An isoleucine that follows a pair of prolines marks a loop near the C-terminus of the target, the molybdopterin synthase sulfur carrier subunit from an unclassified Candidatus Bathyarchaeota organism. The binder is a 126-residue nanobody, numbered sequentially along its chain. Every structure and outcome here comes from prediction, and no affinity has been measured.

Target sequence: MINVTVKFFTTLREITGTRERTIEIGEETMVEEVLDKLREEYGKAFEEYVYEKDGKQLSSGLQFLVDGRNIFTISGQKTKLSQNSVLAIIPPIEGGFTA

Starting nanobody: QVQLQESGGGLVQAGGSLRLSCAASGGTFKEFNAAWFRQAPGKAREFAAGIFGDDSRTDYEDSVKGRFTISRDNAKNTMYLQMNSLKPEDTAVYYCAALFEVYDDDGEIVDFQTYWGKGTQVTVSS

Each variant is built on the reference, the best design so far, and compared with it. Substitutions are always in the nanobody.

The first variant combines Gly50Asp in CDR2 with Thr114Ile in CDR3. The starting design has no reliable placement on the target, so neither original residue has known partners. The result is a predicted loss, and the pair is dropped. The variant's placement is also uncertain, leaving no contacts to explain the difference.

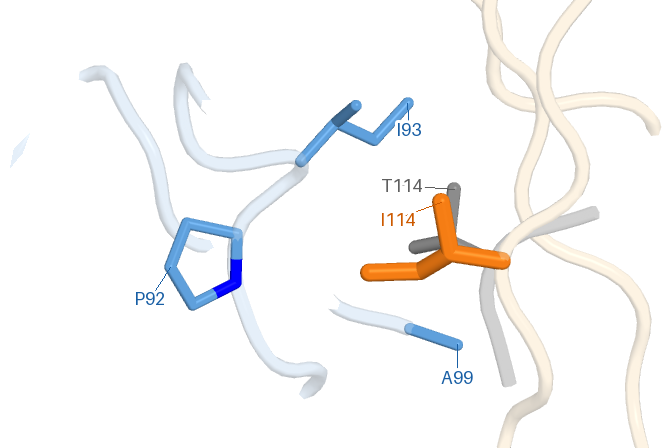
Thr114Ile near target Pro92, Ile93 and Ala99, with the old side chain in gray, the new one in orange and target residues in blue. Only one of the repeated predictions is pictured each time, with dashes for its possible hydrogen bonds; the text follows the consensus of the predictions, so the two can differ.

Phe52Lys replaces an aromatic CDR2 residue, likewise without defined partners, with a flexible, positively charged one. The modelled interface improves, and this variant becomes the reference. The nanobody now docks convincingly, with Lys52 hydrogen bonding to the backbone of target Ser60. An amine can donate a hydrogen bond where a phenyl ring cannot, which may help fix CDR2 against this loop.

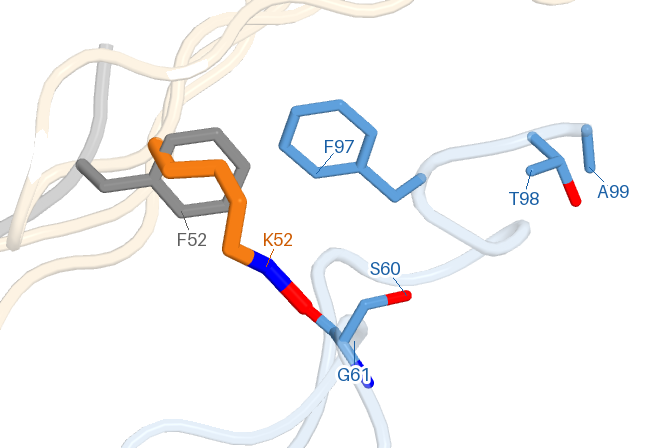
Phe52Lys with target Ser60, Gly61 and Phe97.

Asp54Leu and Leu99Phe come together. In the reference, Asp54 of CDR2 lies against target Asn70 and Phe72, and Leu99 of CDR3 against target Ile93. A large predicted loss follows, and neither is kept. The docking becomes unreliable. A ring at 99 might crowd the target's proline-rich loop, but the substitution at 54 could equally be responsible.

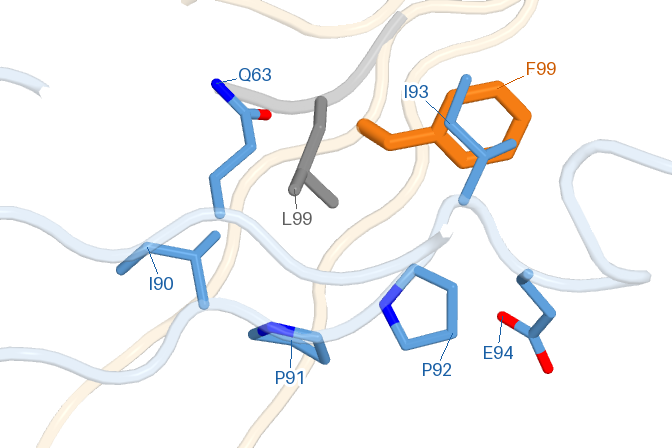
Leu99Phe laid onto the reference pose, beside target Gln63 and Ile90 through Glu94.

Asn33Ser shortens a CDR1 residue that rests against target Gln63, Ile93 and Phe97 and hydrogen bonds to Gln63 through its backbone. The modelled interface is essentially unchanged, so Asn33 stays. Serine keeps the backbone bond and the Ile93 contact and adds a side-chain bond to Gln63, which may offset its reduced packing.

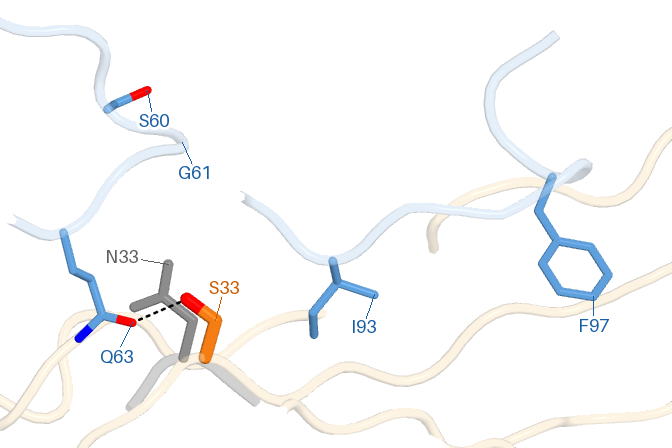
Asn33Ser with target Gln63, Ile93 and Phe97.

Next, Lys52Arg is paired with Ala97Val. Lys52 bonds to the backbone of target Ser60, while Ala97, at the base of CDR3, just grazes target Ile93. The modelled interface deteriorates sharply, and the reference stands. No dependable pose remains. Arginine preserves the charge, so either its broader tip or the extra bulk of valine may be the difficulty.

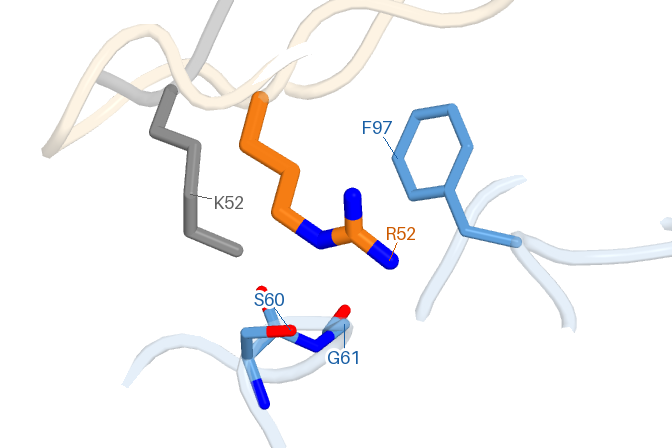
Lys52Arg near target Ser60, Gly61 and Phe97.

Phe32Tyr and Asp111Tyr alter residues with only light contacts: Phe32 of CDR1 brushes target Gln63 and Leu65, and Asp111 of CDR3 brushes target Phe9 and Arg13. The pair brings a large predicted loss and is discarded. With the placement now uncertain, one candidate cause is the removal of a negative charge near target Arg13, though the added hydroxyl at 32 cannot be excluded.

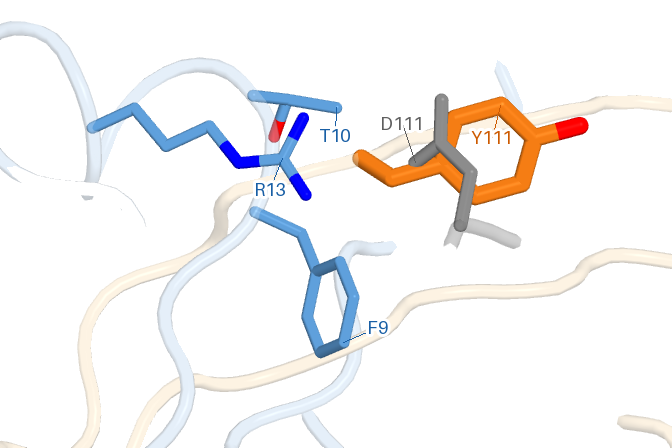
Asp111Tyr laid onto the reference pose, near target Phe9, Thr10 and Arg13.

Asp111Leu changes that same aspartate alone, next to target Phe9 and Arg13. Here too the predicted loss is large, and Asp111 is retained. The nanobody again lacks a settled pose. Leucine is close to aspartate in shape, so the missing carboxylate is the likely cause, and attraction to target Arg13 would fit both replacements tried here.

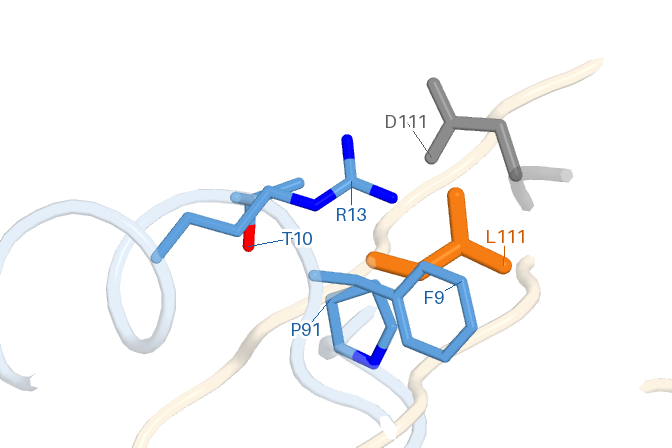
Asp111Leu laid onto the reference pose, near target Phe9, Arg13 and Pro91.

Asp59Ile puts a branched hydrophobic side chain at a CDR2 position in glancing contact with target Phe97. The modelled interface deteriorates, and the substitution is left behind. Although isoleucine could in principle pack against that ring, the docking loses its certainty. So faint an original contact does not explain why.

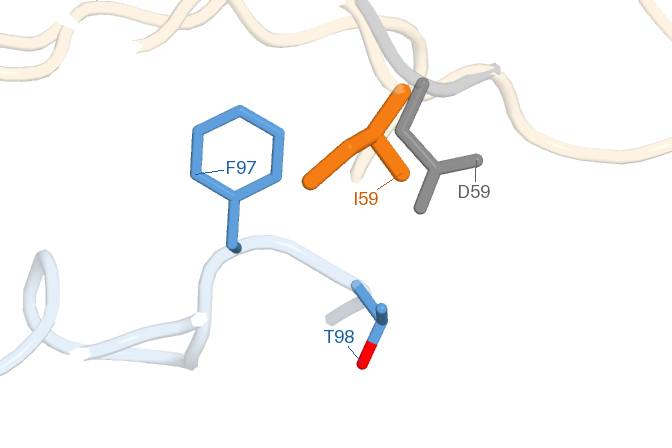
Asp59Ile laid onto the reference pose, near target Phe97 and Thr98.

Val110Ile lengthens a CDR3 residue whose backbone hydrogen bonds to target Arg13. There is no appreciable predicted change, and the reference keeps valine. Isoleucine makes the same backbone bond, and its extra carbon apparently finds nothing on the target to touch.

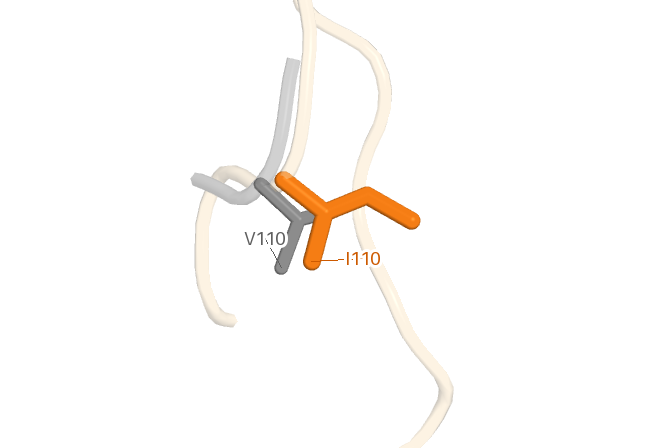
Val110Ile, with no target residue close enough to be drawn.

Asp54Tyr and Leu99Gln revisit the aspartate beside target Asn70 and Phe72 and the leucine on target Ile93. This is a predicted loss, and both are set aside. The variant cannot be placed with confidence. Position 99 may prefer a moderately sized aliphatic residue to either a ring or an amide, but both of its replacements come with a substitution at 54.

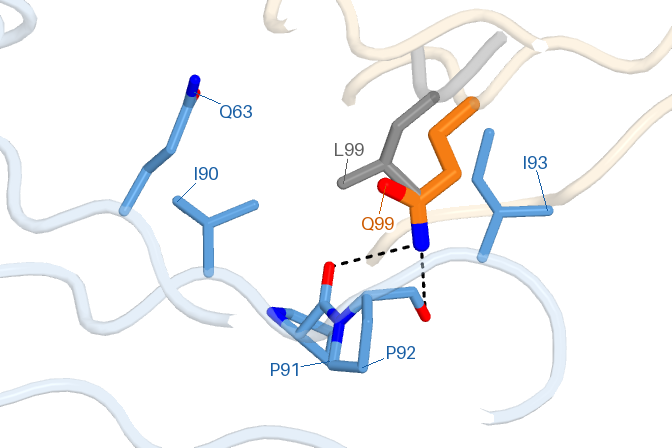
Leu99Gln near target Gln63 and Ile90 through Ile93.

Tyr103Leu and Val110Asp both fall in CDR3. Tyr103 has no persistent partner on the target, and Val110 offers its backbone bond to target Arg13. The pair gives a predicted gain and forms the new reference. Asp110 keeps that bond and adds both a backbone bond and a salt bridge to target Arg19, while Leu103 stays clear of the target. Elsewhere, nanobody Ile109 settles on target Phe9, Asp54 bonds to target Gln63, and Asn33 leaves target Phe97. An acid beside these arginines is the plausible source of the gain, and fits the indifference to isoleucine, though it is not tested alone.

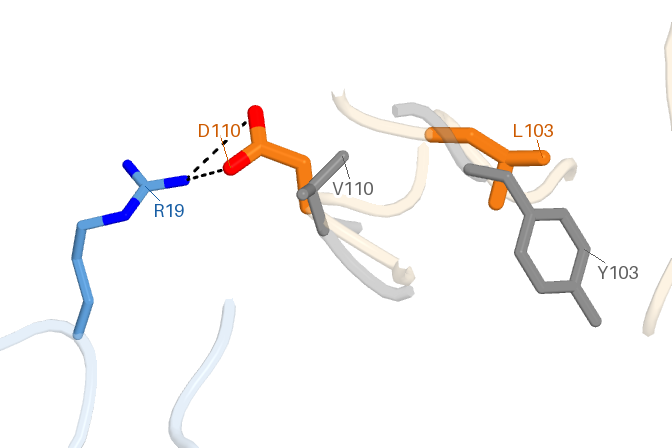
Val110Asp and Tyr103Leu, with target Arg19.

Arg57Phe in CDR2 accompanies Phe112Trp in CDR3. Arg57 skims target Phe72, while Phe112 nestles against target Phe9, Ile90 and Pro91. The modelled interface deteriorates, so the reference holds. Phe57 does pack against target Phe72, Trp112 keeps the same partners, and Leu99 gains packing on target Ile93. However, Asp54 loses its hydrogen bonds to target Gln63 and Asn70. The larger ring at 112 may fit less well, but the contacts do not single out a cause.

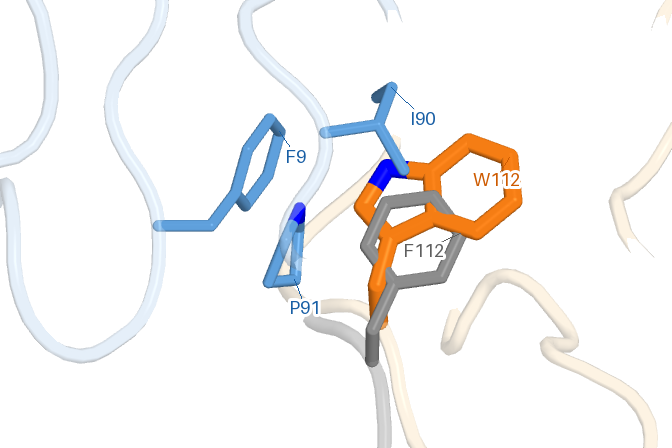
Phe112Trp with target Phe9, Ile90 and Pro91.

Asn33Ala removes an amide that, in the current reference, hydrogen bonds to target Gln63 and sits against target Ile93. A predicted gain results, and Ala33 is carried forward. Alanine bonds to Gln63 through its backbone and packs against target Ile93 and Phe97. A small nonpolar group probably suits these hydrophobic neighbours better than asparagine or serine, although serine was tried in an earlier background. Asp54 again loses its bonds to target Gln63 and Asn70, so they appear dispensable.

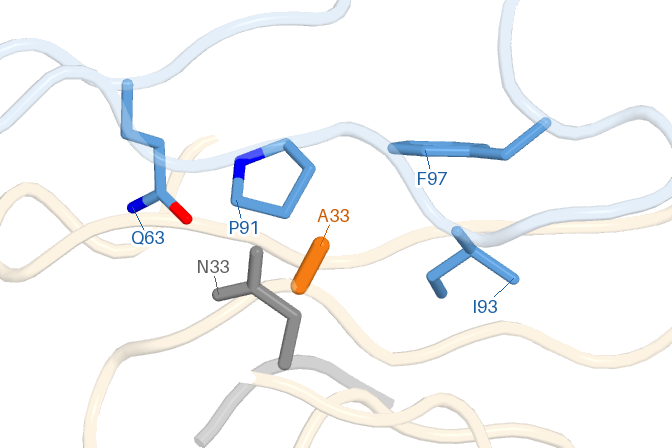
Asn33Ala with target Gln63, Pro91, Ile93 and Phe97.

Arg57Trp is combined with Thr114Ser. Arg57 still only skims target Phe72, whereas Thr114 lies on target Ile93 and bonds to the backbone of target Glu94. The modelled interface improves, and both substitutions enter the reference. The pose shifts, leaving Trp57 in slight contact with target Ser60, while Ser114 keeps threonine's interactions and also packs against Glu94. Lys52 gains a bond to the backbone of target Leu62, framework Trp116 reaches target Ile93, and target Phe97 trades nanobody Ala33 and Phe47 for Arg45. Losing a methyl group at 114 may let CDR3 sit closer, but the two effects cannot be separated.

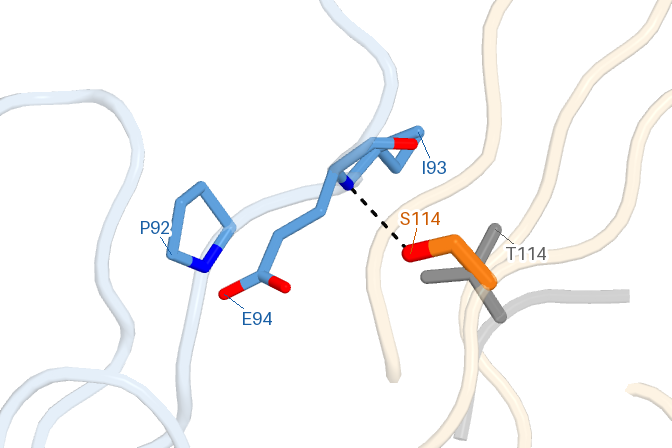
Thr114Ser with target Pro92, Ile93 and Glu94.

Lys52Leu comes with Phe100Tyr in CDR3. Lys52 now bonds to the backbones of target Ser60 and Leu62 and leans on target Gln63, and Phe100 makes no lasting contact. The predicted loss is large, and the pair is rejected. Leu52 packs against target Gln63 and Asn70 but cannot make lysine's hydrogen bonds, and Tyr100 has no steady partner either. As the pose moves, Glu31 loses its backbone bond to target Gln63 and Ala33 leaves target Ile93. Arg45 swaps target Phe97 for a salt bridge with target Glu94, which Trp116 also touches. The missing amine is the likelier cause, consistent with lysine's earlier advantage over phenylalanine.

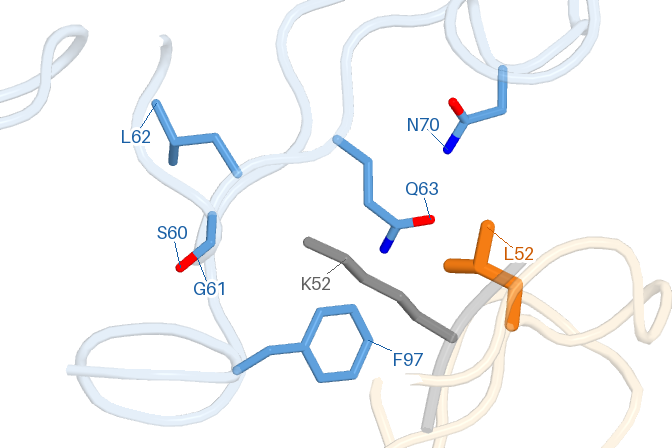
Lys52Leu with target Ser60 through Gln63, Asn70 and Phe97.

Gly53Val, Asp54Ile and Trp57Arg remodel CDR2 together. Gly53 is in marginal contact with target Gln63, as is Trp57 with target Ser60, and Asp54 no longer has a consistent partner. The outcome is a predicted gain, and all three are adopted. Ile54 packs against target Leu65, Val53 has no stable contact, and the restored Arg57 brushes target Asn70 and Phe72. Asp55 now bonds to target Asn70 and rests on target Thr73, and Phe32 takes over from Glu31 in bonding to target Gln63. Lys52 gives up target Leu62, and Ser114 gives up target Ile93. Hydrophobic packing on Leu65 may contribute, but it is not isolated. Leucine and tyrosine at 54 appeared in losing variants, though in a different background and with Leu99 also replaced.

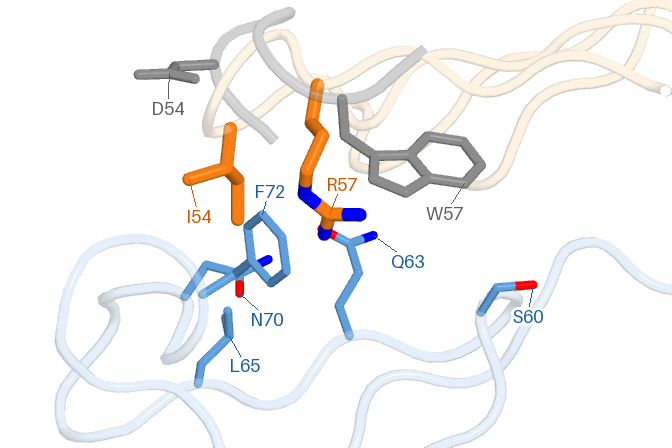
Trp57Arg and Asp54Ile with target Ser60, Gln63, Leu65, Asn70 and Phe72.

Asp55Gly removes the CDR2 side chain that bonds to target Asn70 and rests on target Thr73. The modelled interface holds about level, and Asp55 remains. Glycine only grazes Thr73, but the backbone of Ile54 picks up a hydrogen bond to Asn70, which may compensate.

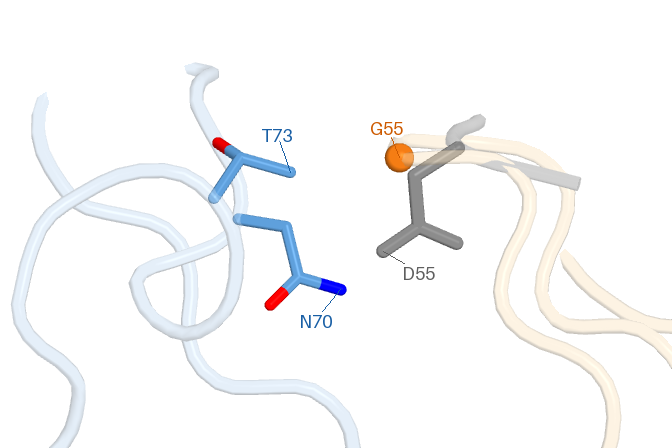
Asp55Gly with target Asn70 and Thr73.

The best design overall is the reference that takes in Gly53Val, Asp54Ile and the return to Arg57. It also carries Asn33Ala, Phe52Lys, Tyr103Leu, Val110Asp and Thr114Ser. It shows a large predicted gain over the start, and its interface is modelled with confidence.

Final nanobody: QVQLQESGGGLVQAGGSLRLSCAASGGTFKEFAAAWFRQAPGKAREFAAGIKVIDSRTDYEDSVKGRFTISRDNAKNTMYLQMNSLKPEDTAVYYCAALFEVLDDDGEIDDFQSYWGKGTQVTVSS

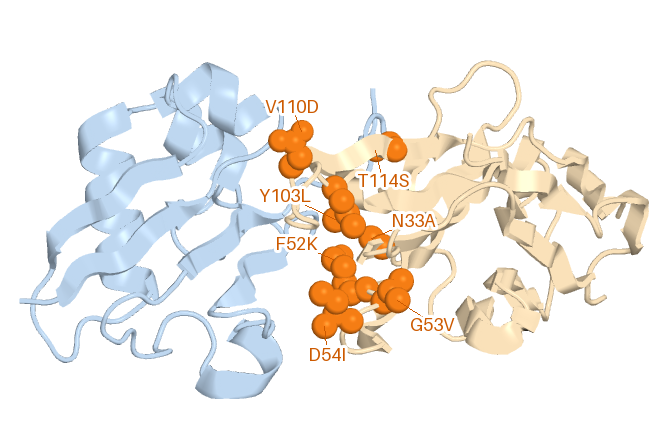
The whole final complex, with the target in pale blue, the nanobody in pale orange and side chains that differ from the start as orange spheres.

The predictions favor a binder that meets the target's arginines with acids. In the final model, nanobody Asp111 forms a salt bridge with target Arg13 and Asp110 with target Arg19. Beside them, hydrophobic side chains cover the target's nonpolar surface: Ile109 and Phe112 on Phe9, Phe112 also on Ile90 and Pro91, and Leu99 on Pro91. Target Ile93 is met by framework Trp116 and a small nonpolar residue at 33, ideally alanine among those tried.

The predictions also favor hydrogen bond donors for the target's exposed backbone, with Lys52 reaching Ser60, and Ser114 and Trp116 reaching Glu94. The backbone of nanobody Phe32 holds target Gln63, and an aliphatic residue at 54 can cover target Leu65. Position 55 appears tolerant, and tryptophan at 57 is not needed.

The clearest things to avoid are a hydrophobic replacement for Asp111, the loss of Lys52, and isoleucine in place of Asp59. Replacing Leu99 or enlarging Ala97 or Phe112 also accompanies predicted losses, though only in combination with other substitutions.